# Reading a minibinder's interface with a DUF4864 protein

The starting design is a 63-residue minibinder that lays a strand and a helix against its target, a DUF4864 domain-containing protein from Posidoniimonas. Every structure here is computed and every binding outcome is inferred from those models, with nothing measured.

Target sequence: MGALAAAGFVAGWLGAAAPLGWATTGRTTTSPNSQPIDGPPLPEELSLPRPELSPGQVVAEQMDALSRCRHDRSAIHQVRAFASSANRAATGTDAEFEKMVLSPPYDTMVVNRSWHAGRAAQHGDLATVLVTVVGPNNEVALFRFYLSRDAGEANGSWLTDHVYCLTGGAPPAPATEPSQI

Starting design: MLYYEGYKLLLYARIPFEDKEEAIEEVEEMKEFLKKELGTDNLFYEIEIDEDGKYYDVYVFRA

Co-folded model of the target and the binder:
């Protein structure tokens, strides 16, 4: 049987569809407090993909928007503005995408206290960016953003194809010393 | 090498890097960020190439 961790490569933002666990837990942060305080319904002023944005800049835009989602769920549209068409197709509607992002393991990106994006590793029309996230209880998570550009999509702008959580797996056997040796 | 005795494992990740130099550079940046955000100078890391030679096992510890 193949290792589960290796299978995550297909998932991108597609971590298993979490049940409505956070909604089932009665978290009310998604309902009365999600509306913008200062004004009308979600503005049409999204930052859009464009060729001059680097992969790192795209990731920063998405991380800033994810941070806003904890206070304003309409920011989910800004996150998705940089998602490739394949990612959008795989993650479904905005509501389905929002539910996935608010569920483990991705929810740390939304409730983050801080984050740091490493340097983009670019090979031609493919790029990756590592993002380290610190949550409100000092939990640490690591995500890898995979981006690509294609002349036939968004004028060759960098778009996010998938995001993997790299933390949460068990360390190799030597790291189990307290229980094995 | 101290994996668990006297230290907490903050992060374990299996990450593909081009080479060890890239791995060290990225993990150093990660460590400096974590020192600042967690308010500690007592972080260290270990980086091991896994048995397949393709991935780097990255461990970050806090005292």

On the binder's second strand, L11, A13 and I15 meet a nonpolar target surface formed by L130, V140, L142 and L166. The binder's helix sets M30 against target T132 and L142, and F33 against S114, W115, H116, T132 and V134. Glutamates along that helix reach toward target R113, S114, H116 and R119.

Each design mutates the binder of the current lead, the best design up to that point, and is compared with it.

## 1. M30->D and L38->I

Q: Would you keep the design with M30->D and L38->I, or drop it?

A: Drop it; predicted binding suffers badly. In the binder's helix, M30 rests on target T132 and L142, whereas aspartate only hydrogen-bonds to T132. I38 touches target N138 just as leucine does. The likelier cost is a charge replacing nonpolar packing, though the mutations are not tested separately.

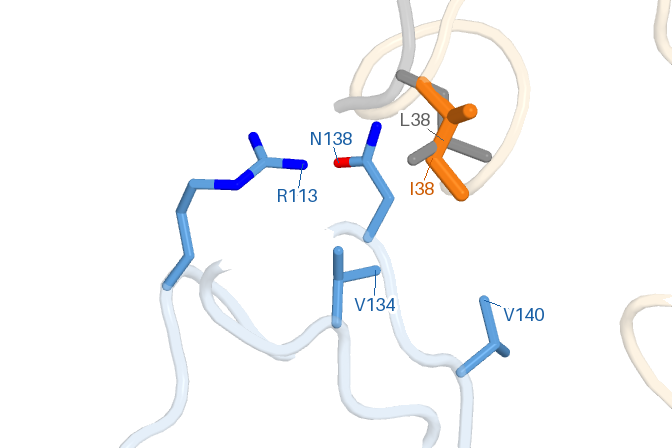
L38->I near target R113, V134, N138 and V140, with the old side chain gray, the new one orange and target residues blue. In every panel, a dashed line is a polar contact in that particular model; the text goes by what most predictions agree on, which may be fewer bonds.

## 2. F17->H and E37->D

Q: If the current lead acquires F17->H and E37->D, which way does binding move?

A: Downward, the prediction says. Loop residue F17 lies on target L130, but histidine merely grazes R144. On the helix, D37 gains a salt bridge to target R113 and keeps the S114 hydrogen bond, while losing the packing on S114 and the backbone bond to R113. The binder shifts and its I15 also leaves L130, so uncovering that leucine may matter.

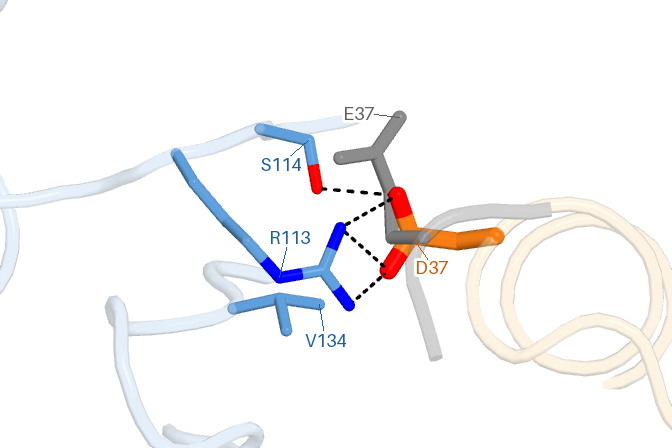
E37->D beside target R113, S114 and V134.

## 3. A13->M and Y59->R

Q: Is the design with A13->M and Y59->R predicted to bind less well than the current lead?

A: Yes, far less well. On the second strand, A13 touches target L166, while the longer methionine meets L142 instead. On the fourth strand, arginine hardly reaches target P172, where the tyrosine ring rests. The binder moves, and its I15 loses target L130. Crowding at 13 or the missing ring at 59 could be responsible.

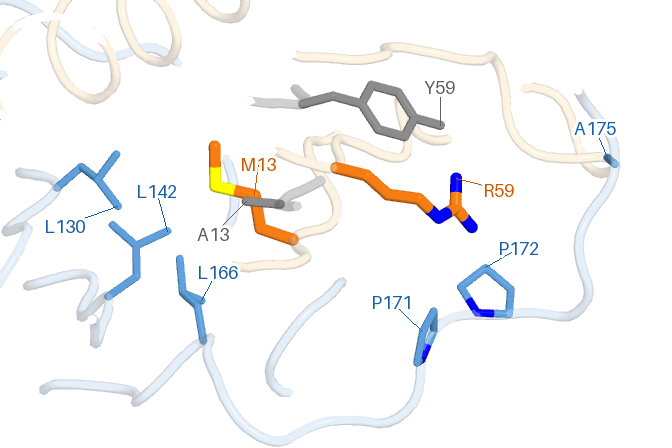
A13->M and Y59->R with target L130, L142, L166, P171, P172 and A175.

## 4. M30->Q and E37->T

Q: Might M30->Q with E37->T be expected to bind more poorly?

A: Yes, much poorer binding is expected. Q30 hydrogen-bonds to target T132 and the L130 backbone but gives up methionine's packing. T37 keeps the backbone bond to target R113 and trades S114 for V134, in a shifted pose. Glutamine is neutral, so if position 30 is the cause, the trouble probably extends beyond charge to polarity.

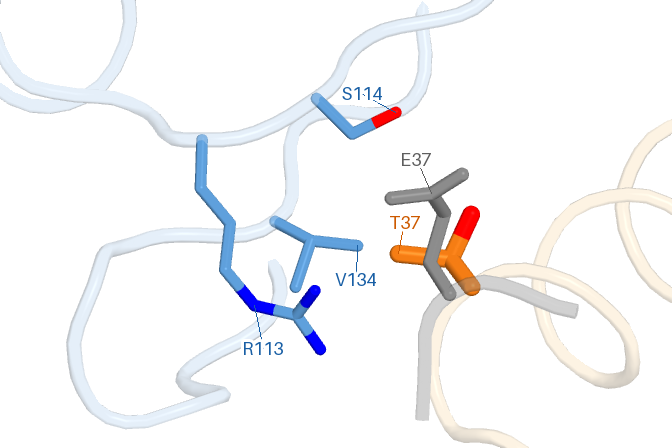
E37->T beside target R113, S114 and V134.

## 5. L9->E and M30->E

Q: Is a design carrying L9->E and M30->E one to keep or to drop?

A: Drop it; modelled binding weakens. Strand residue L9 only brushes target P171, and glutamate there finds no lasting partner. E30 hydrogen-bonds to target T132 but no longer covers L142, and the binder shifts. Again, a hydrogen bond seems a poor exchange for methionine's nonpolar contact.

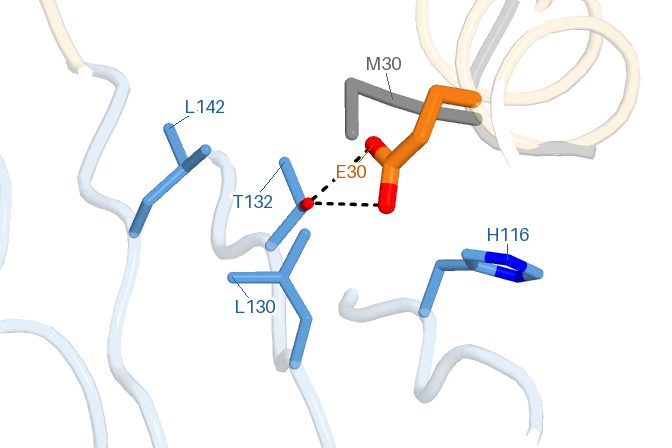
M30->E among target H116, L130, T132 and L142.

## 6. M30->D and F33->Y

Q: Suppose the current lead takes on M30->D and F33->Y. Where does binding go?

A: Sharply downward, most likely. Y33 keeps most of phenylalanine's packing and adds hydrogen bonds to target S114 and the W115 backbone. D30 again bonds to target T132 and abandons L142. Both designs containing D30 fall steeply, which casts suspicion on the aspartate and says little about tyrosine.

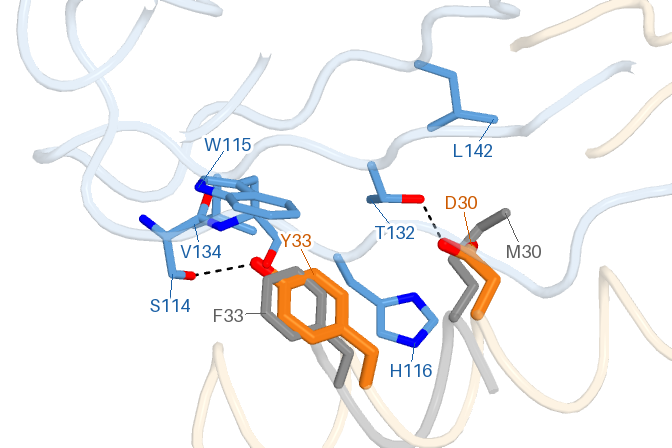
F33->Y and M30->D with target S114, W115, H116, T132, V134 and L142.

## 7. Y4->M and E37->W

Q: Do Y4->M and E37->W leave the design binding less well?

A: Yes, much less well in the model. On the first strand, Y4 lies against target T176, a contact methionine does not hold. W37 keeps the hydrogen bonds to target R113 and S114 and packs against both. The pose shifts, perhaps to fit the bulky ring, but the contacts do not clearly explain so large a loss.

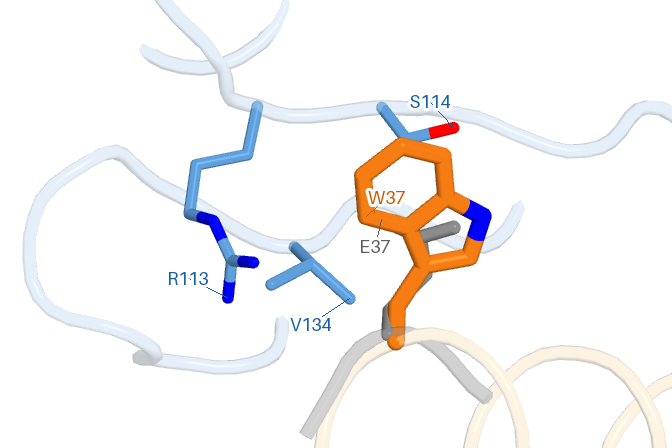
E37->W beside target R113, S114 and V134.

## 8. F17->K and E26->N

Q: Should we expect poorer binding from F17->K with E26->N?

A: Yes, it is predicted to be poorer. K17 loses phenylalanine's contact with target L130 and only skims R144, a like charge. On the helix, N26 preserves the hydrogen bond to the target R119 backbone and adds packing on L130 as the binder shifts. Alongside design 2, this suggests that polar side chains suit position 17 less well than phenylalanine.

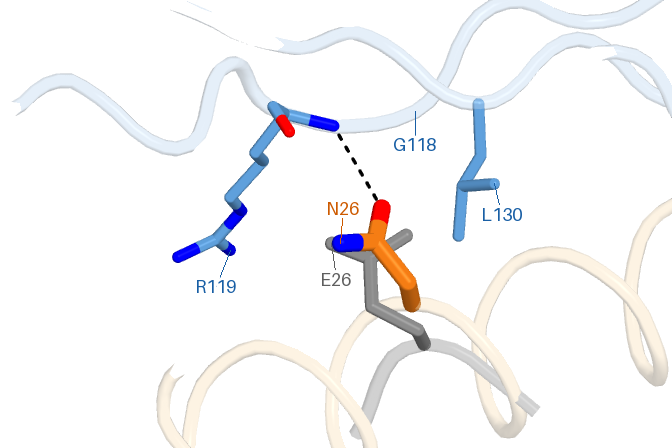
E26->N near target G118, R119 and L130.

## 9. L2->Y and E29->D

Q: Would you keep or drop the design with L2->Y and E29->D?

A: Keep it; predicted binding improves. On the first strand, L2 has no steady partner, whereas tyrosine reaches target P174. On the helix, D29 loses the salt bridge to target R119 but keeps the H116 hydrogen bond and now packs against that histidine. The pose shifts. A ring against proline and a snugger acid are both plausible contributors, and both mutations enter the current lead.

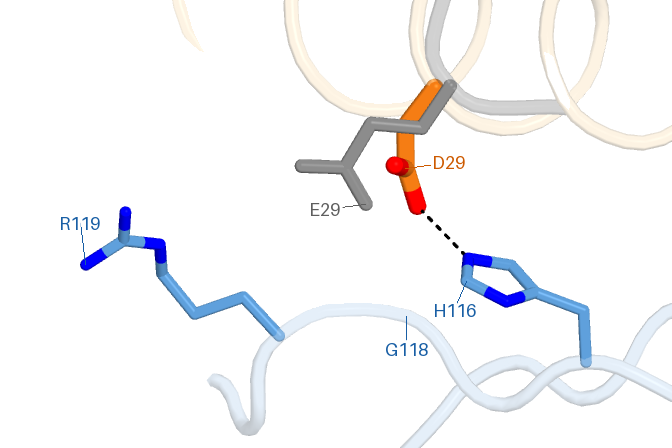
E29->D near target H116, G118 and R119.

## 10. I15->D and L38->T

Q: Imagine adding I15->D and L38->T to the new lead. In which direction does binding move?

A: Far downward, by the prediction. Strand residue I15 nestles among target L130, L142 and L166, and aspartate holds none of them. T38 keeps target N138 and adds V134, while the binder's L11 and F17 change partners in a shifted pose. A charge facing a cluster of leucines is the most plausible cause.

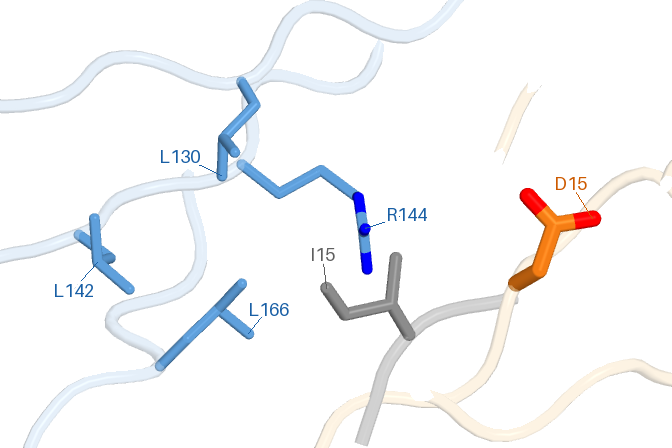
I15->D with target L130, L142, R144 and L166.

## 11. E37->I and R62->E

Q: Does the model have E37->I with R62->E binding less well than the current lead?

A: No, about as well, and the lead stays unchanged. I37 loses the hydrogen bond to target S114 but keeps the backbone bond to R113 and packs on R113, S114 and V134. On the last strand, R62 scarcely touches target N138, and glutamate makes no steady contact. Packing may stand in for polar bonding at 37.

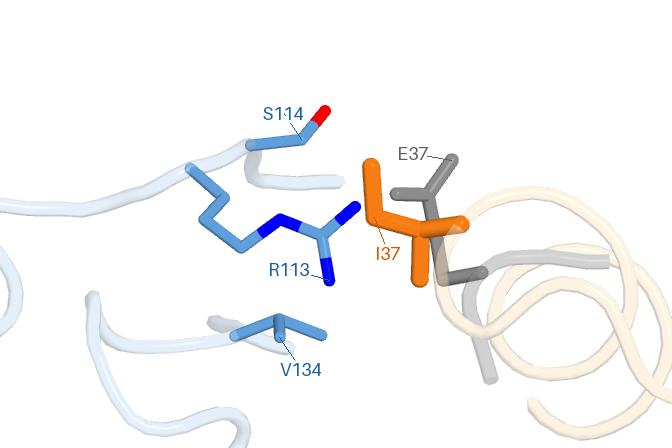
E37->I beside target R113, S114 and V134.

## 12. L11->E and F33->Q

Q: Might L11->E and F33->Q be expected to weaken binding?

A: Yes, far weaker binding is expected. In the lead, L11 rests on target V140 and T167, and F33 spans the target surface from S114 to V134. The mutant cannot be placed on the target with confidence, so its contacts are unknown. Making both hydrophobic residues polar probably removes too much support, though their shares cannot be separated.

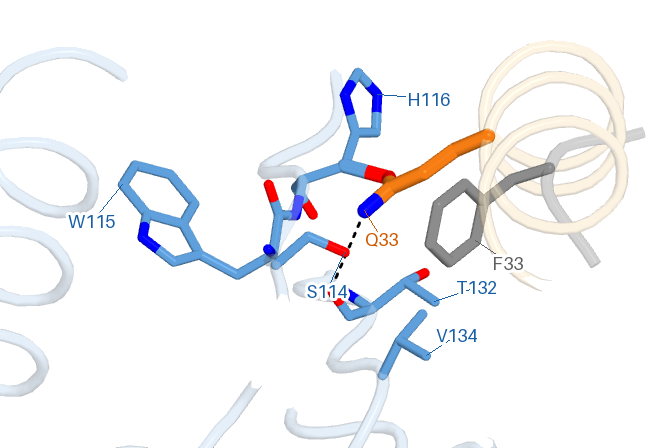
F33->Q with target S114, W115, H116, T132 and V134.

## 13. R14->W and F33->Y

Q: With R14->W and F33->Y in place, do you keep the design or drop it?

A: Drop it; computed binding declines. Strand residue R14 barely reaches target L166, while tryptophan packs on target F9 and R144 and makes a backbone bond to R144. Y33 adds hydrogen bonds to target S114, W115 and V134. However, the binder's I15, P16 and F17 lose their packing on target L142, R144 and L130, respectively. The new contacts may not repay those losses.

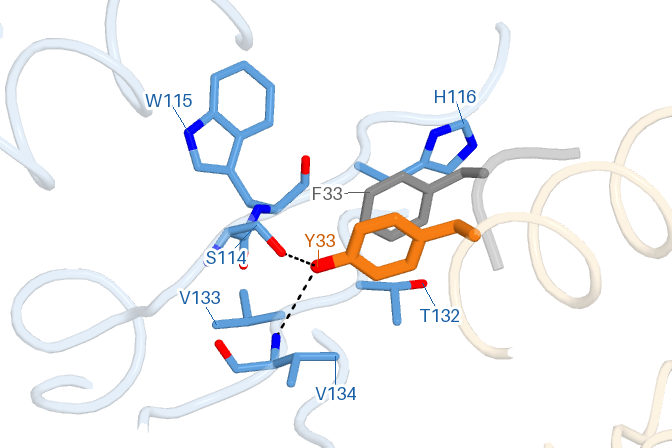
F33->Y among target S114, W115, H116, T132, V133 and V134.

## 14. I15->F and L38->F

Q: If the current lead gains I15->F and L38->F, where does binding head?

A: Upward, most likely. F15 meets target L130, L142 and L166, as isoleucine does, but with a larger surface. F38 extends from target N138 to V134 and V140. The binder shifts, and its R14 forms a backbone-to-backbone hydrogen bond with target L166, although its F17 leaves L130. Fuller coverage of the nonpolar face is a reasonable explanation, and both mutations join the current lead.

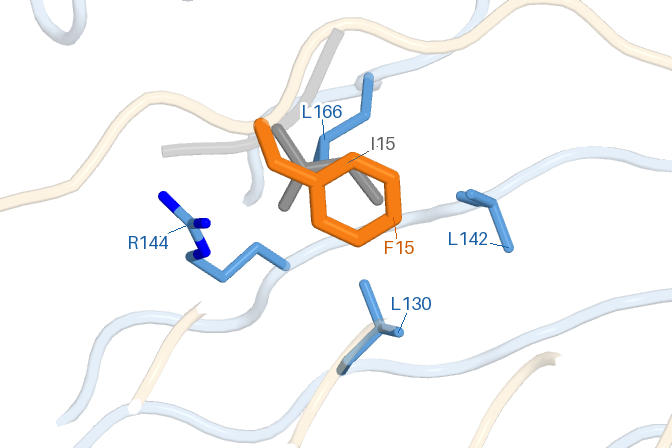
I15->F with target L130, L142, R144 and L166.

## 15. L11->V and D19->P

Q: Is the design with L11->V and D19->P predicted to bind less well than this new lead?

A: Yes, by a wide margin. V11 keeps target V140 and L142 but loses leucine's contact with T167. Loop position 19 has no steady target contact before or after. The pose shifts, and the binder's P16 loses its backbone bond to target R144. The shorter side chain, a loop stiffened by proline, or both could be at fault.

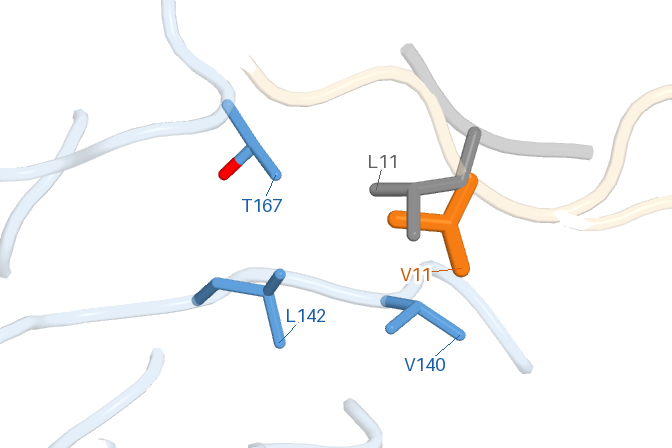
L11->V beside target V140, L142 and T167.

## 16. K8->P and E37->A

Q: Would you expect K8->P with E37->A to bind more poorly?

A: Yes, much poorer binding is expected. In this lead, E37 forms a salt bridge with target R113, hydrogen-bonds to S114 and touches V134. Alanine offers only a backbone bond to R113. Position 8 has no steady target contact either way, but proline lacks a backbone NH and may disrupt the binder's second strand.

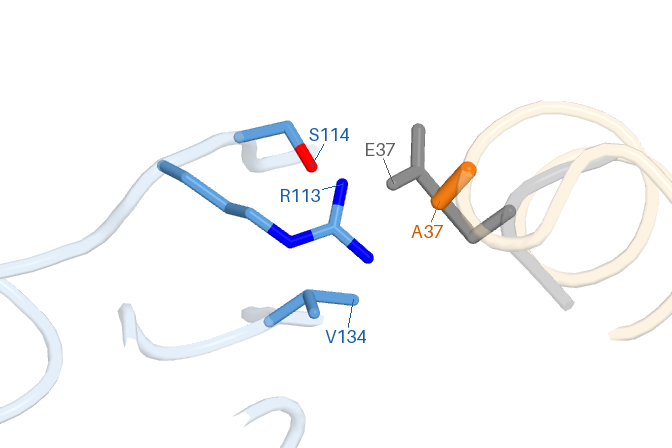
E37->A beside target R113, S114 and V134.

## 17. D29->Q and E37->N

Q: Would you keep the design with D29->Q and E37->N, or drop it?

A: Either way; predicted binding hardly shifts, so the lead stands. D29 in this lead has a salt bridge and a hydrogen bond with target R119, while glutamine retains only the packing on G118. N37 hydrogen-bonds to target R113 and S114 and still touches V134. Neither salt bridge appears essential.

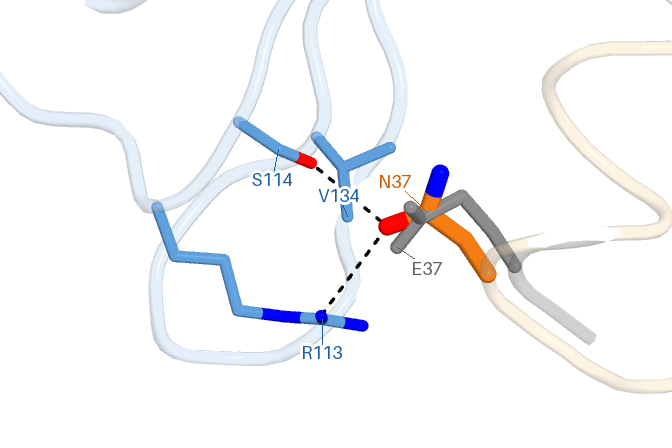
E37->N beside target R113, S114 and V134.

## What this target wants

The best design overall is design 14, which carries L2->Y, I15->F, E29->D and L38->F. It has a confidently modelled interface and is predicted to bind better than the start.

Final design: MYYYEGYKLLLYARFPFEDKEEAIEEVEDMKEFLKKEFGTDNLFYEIEIDEDGKYYDVYVFRA

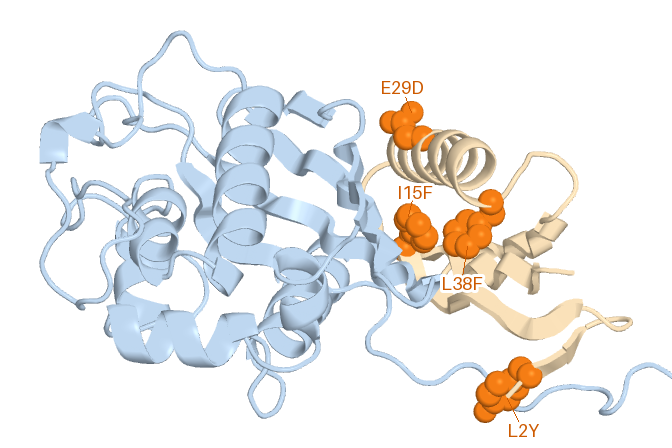
The whole final complex, with the target pale blue, the binder pale orange and the side chains that differ from the start as orange spheres.

The predictions favor hydrophobic coverage of the target's strands. That means binder L11 over target V140, L142 and T167, F15 among the target's leucines, M30 on L142, F33 across the S114 to H116 stretch, and F38 over V134 and V140. Binder Y2, Y12 and Y59 lie against the target's proline-rich loop. Because mutations come in pairs, each individual preference remains an inference.

The polar rim looks more forgiving. Position 29 accepts aspartate or glutamine, and position 37 accepts glutamate, isoleucine or asparagine, although designs with other residues there fare worse.

The predictions argue against polar or charged side chains at binder positions 11, 15, 17, 30 and 33, and they counsel caution with shortening L11, enlarging A13 or introducing prolines. Above all, they favor preserving nonpolar packing over trading it for extra hydrogen bonds.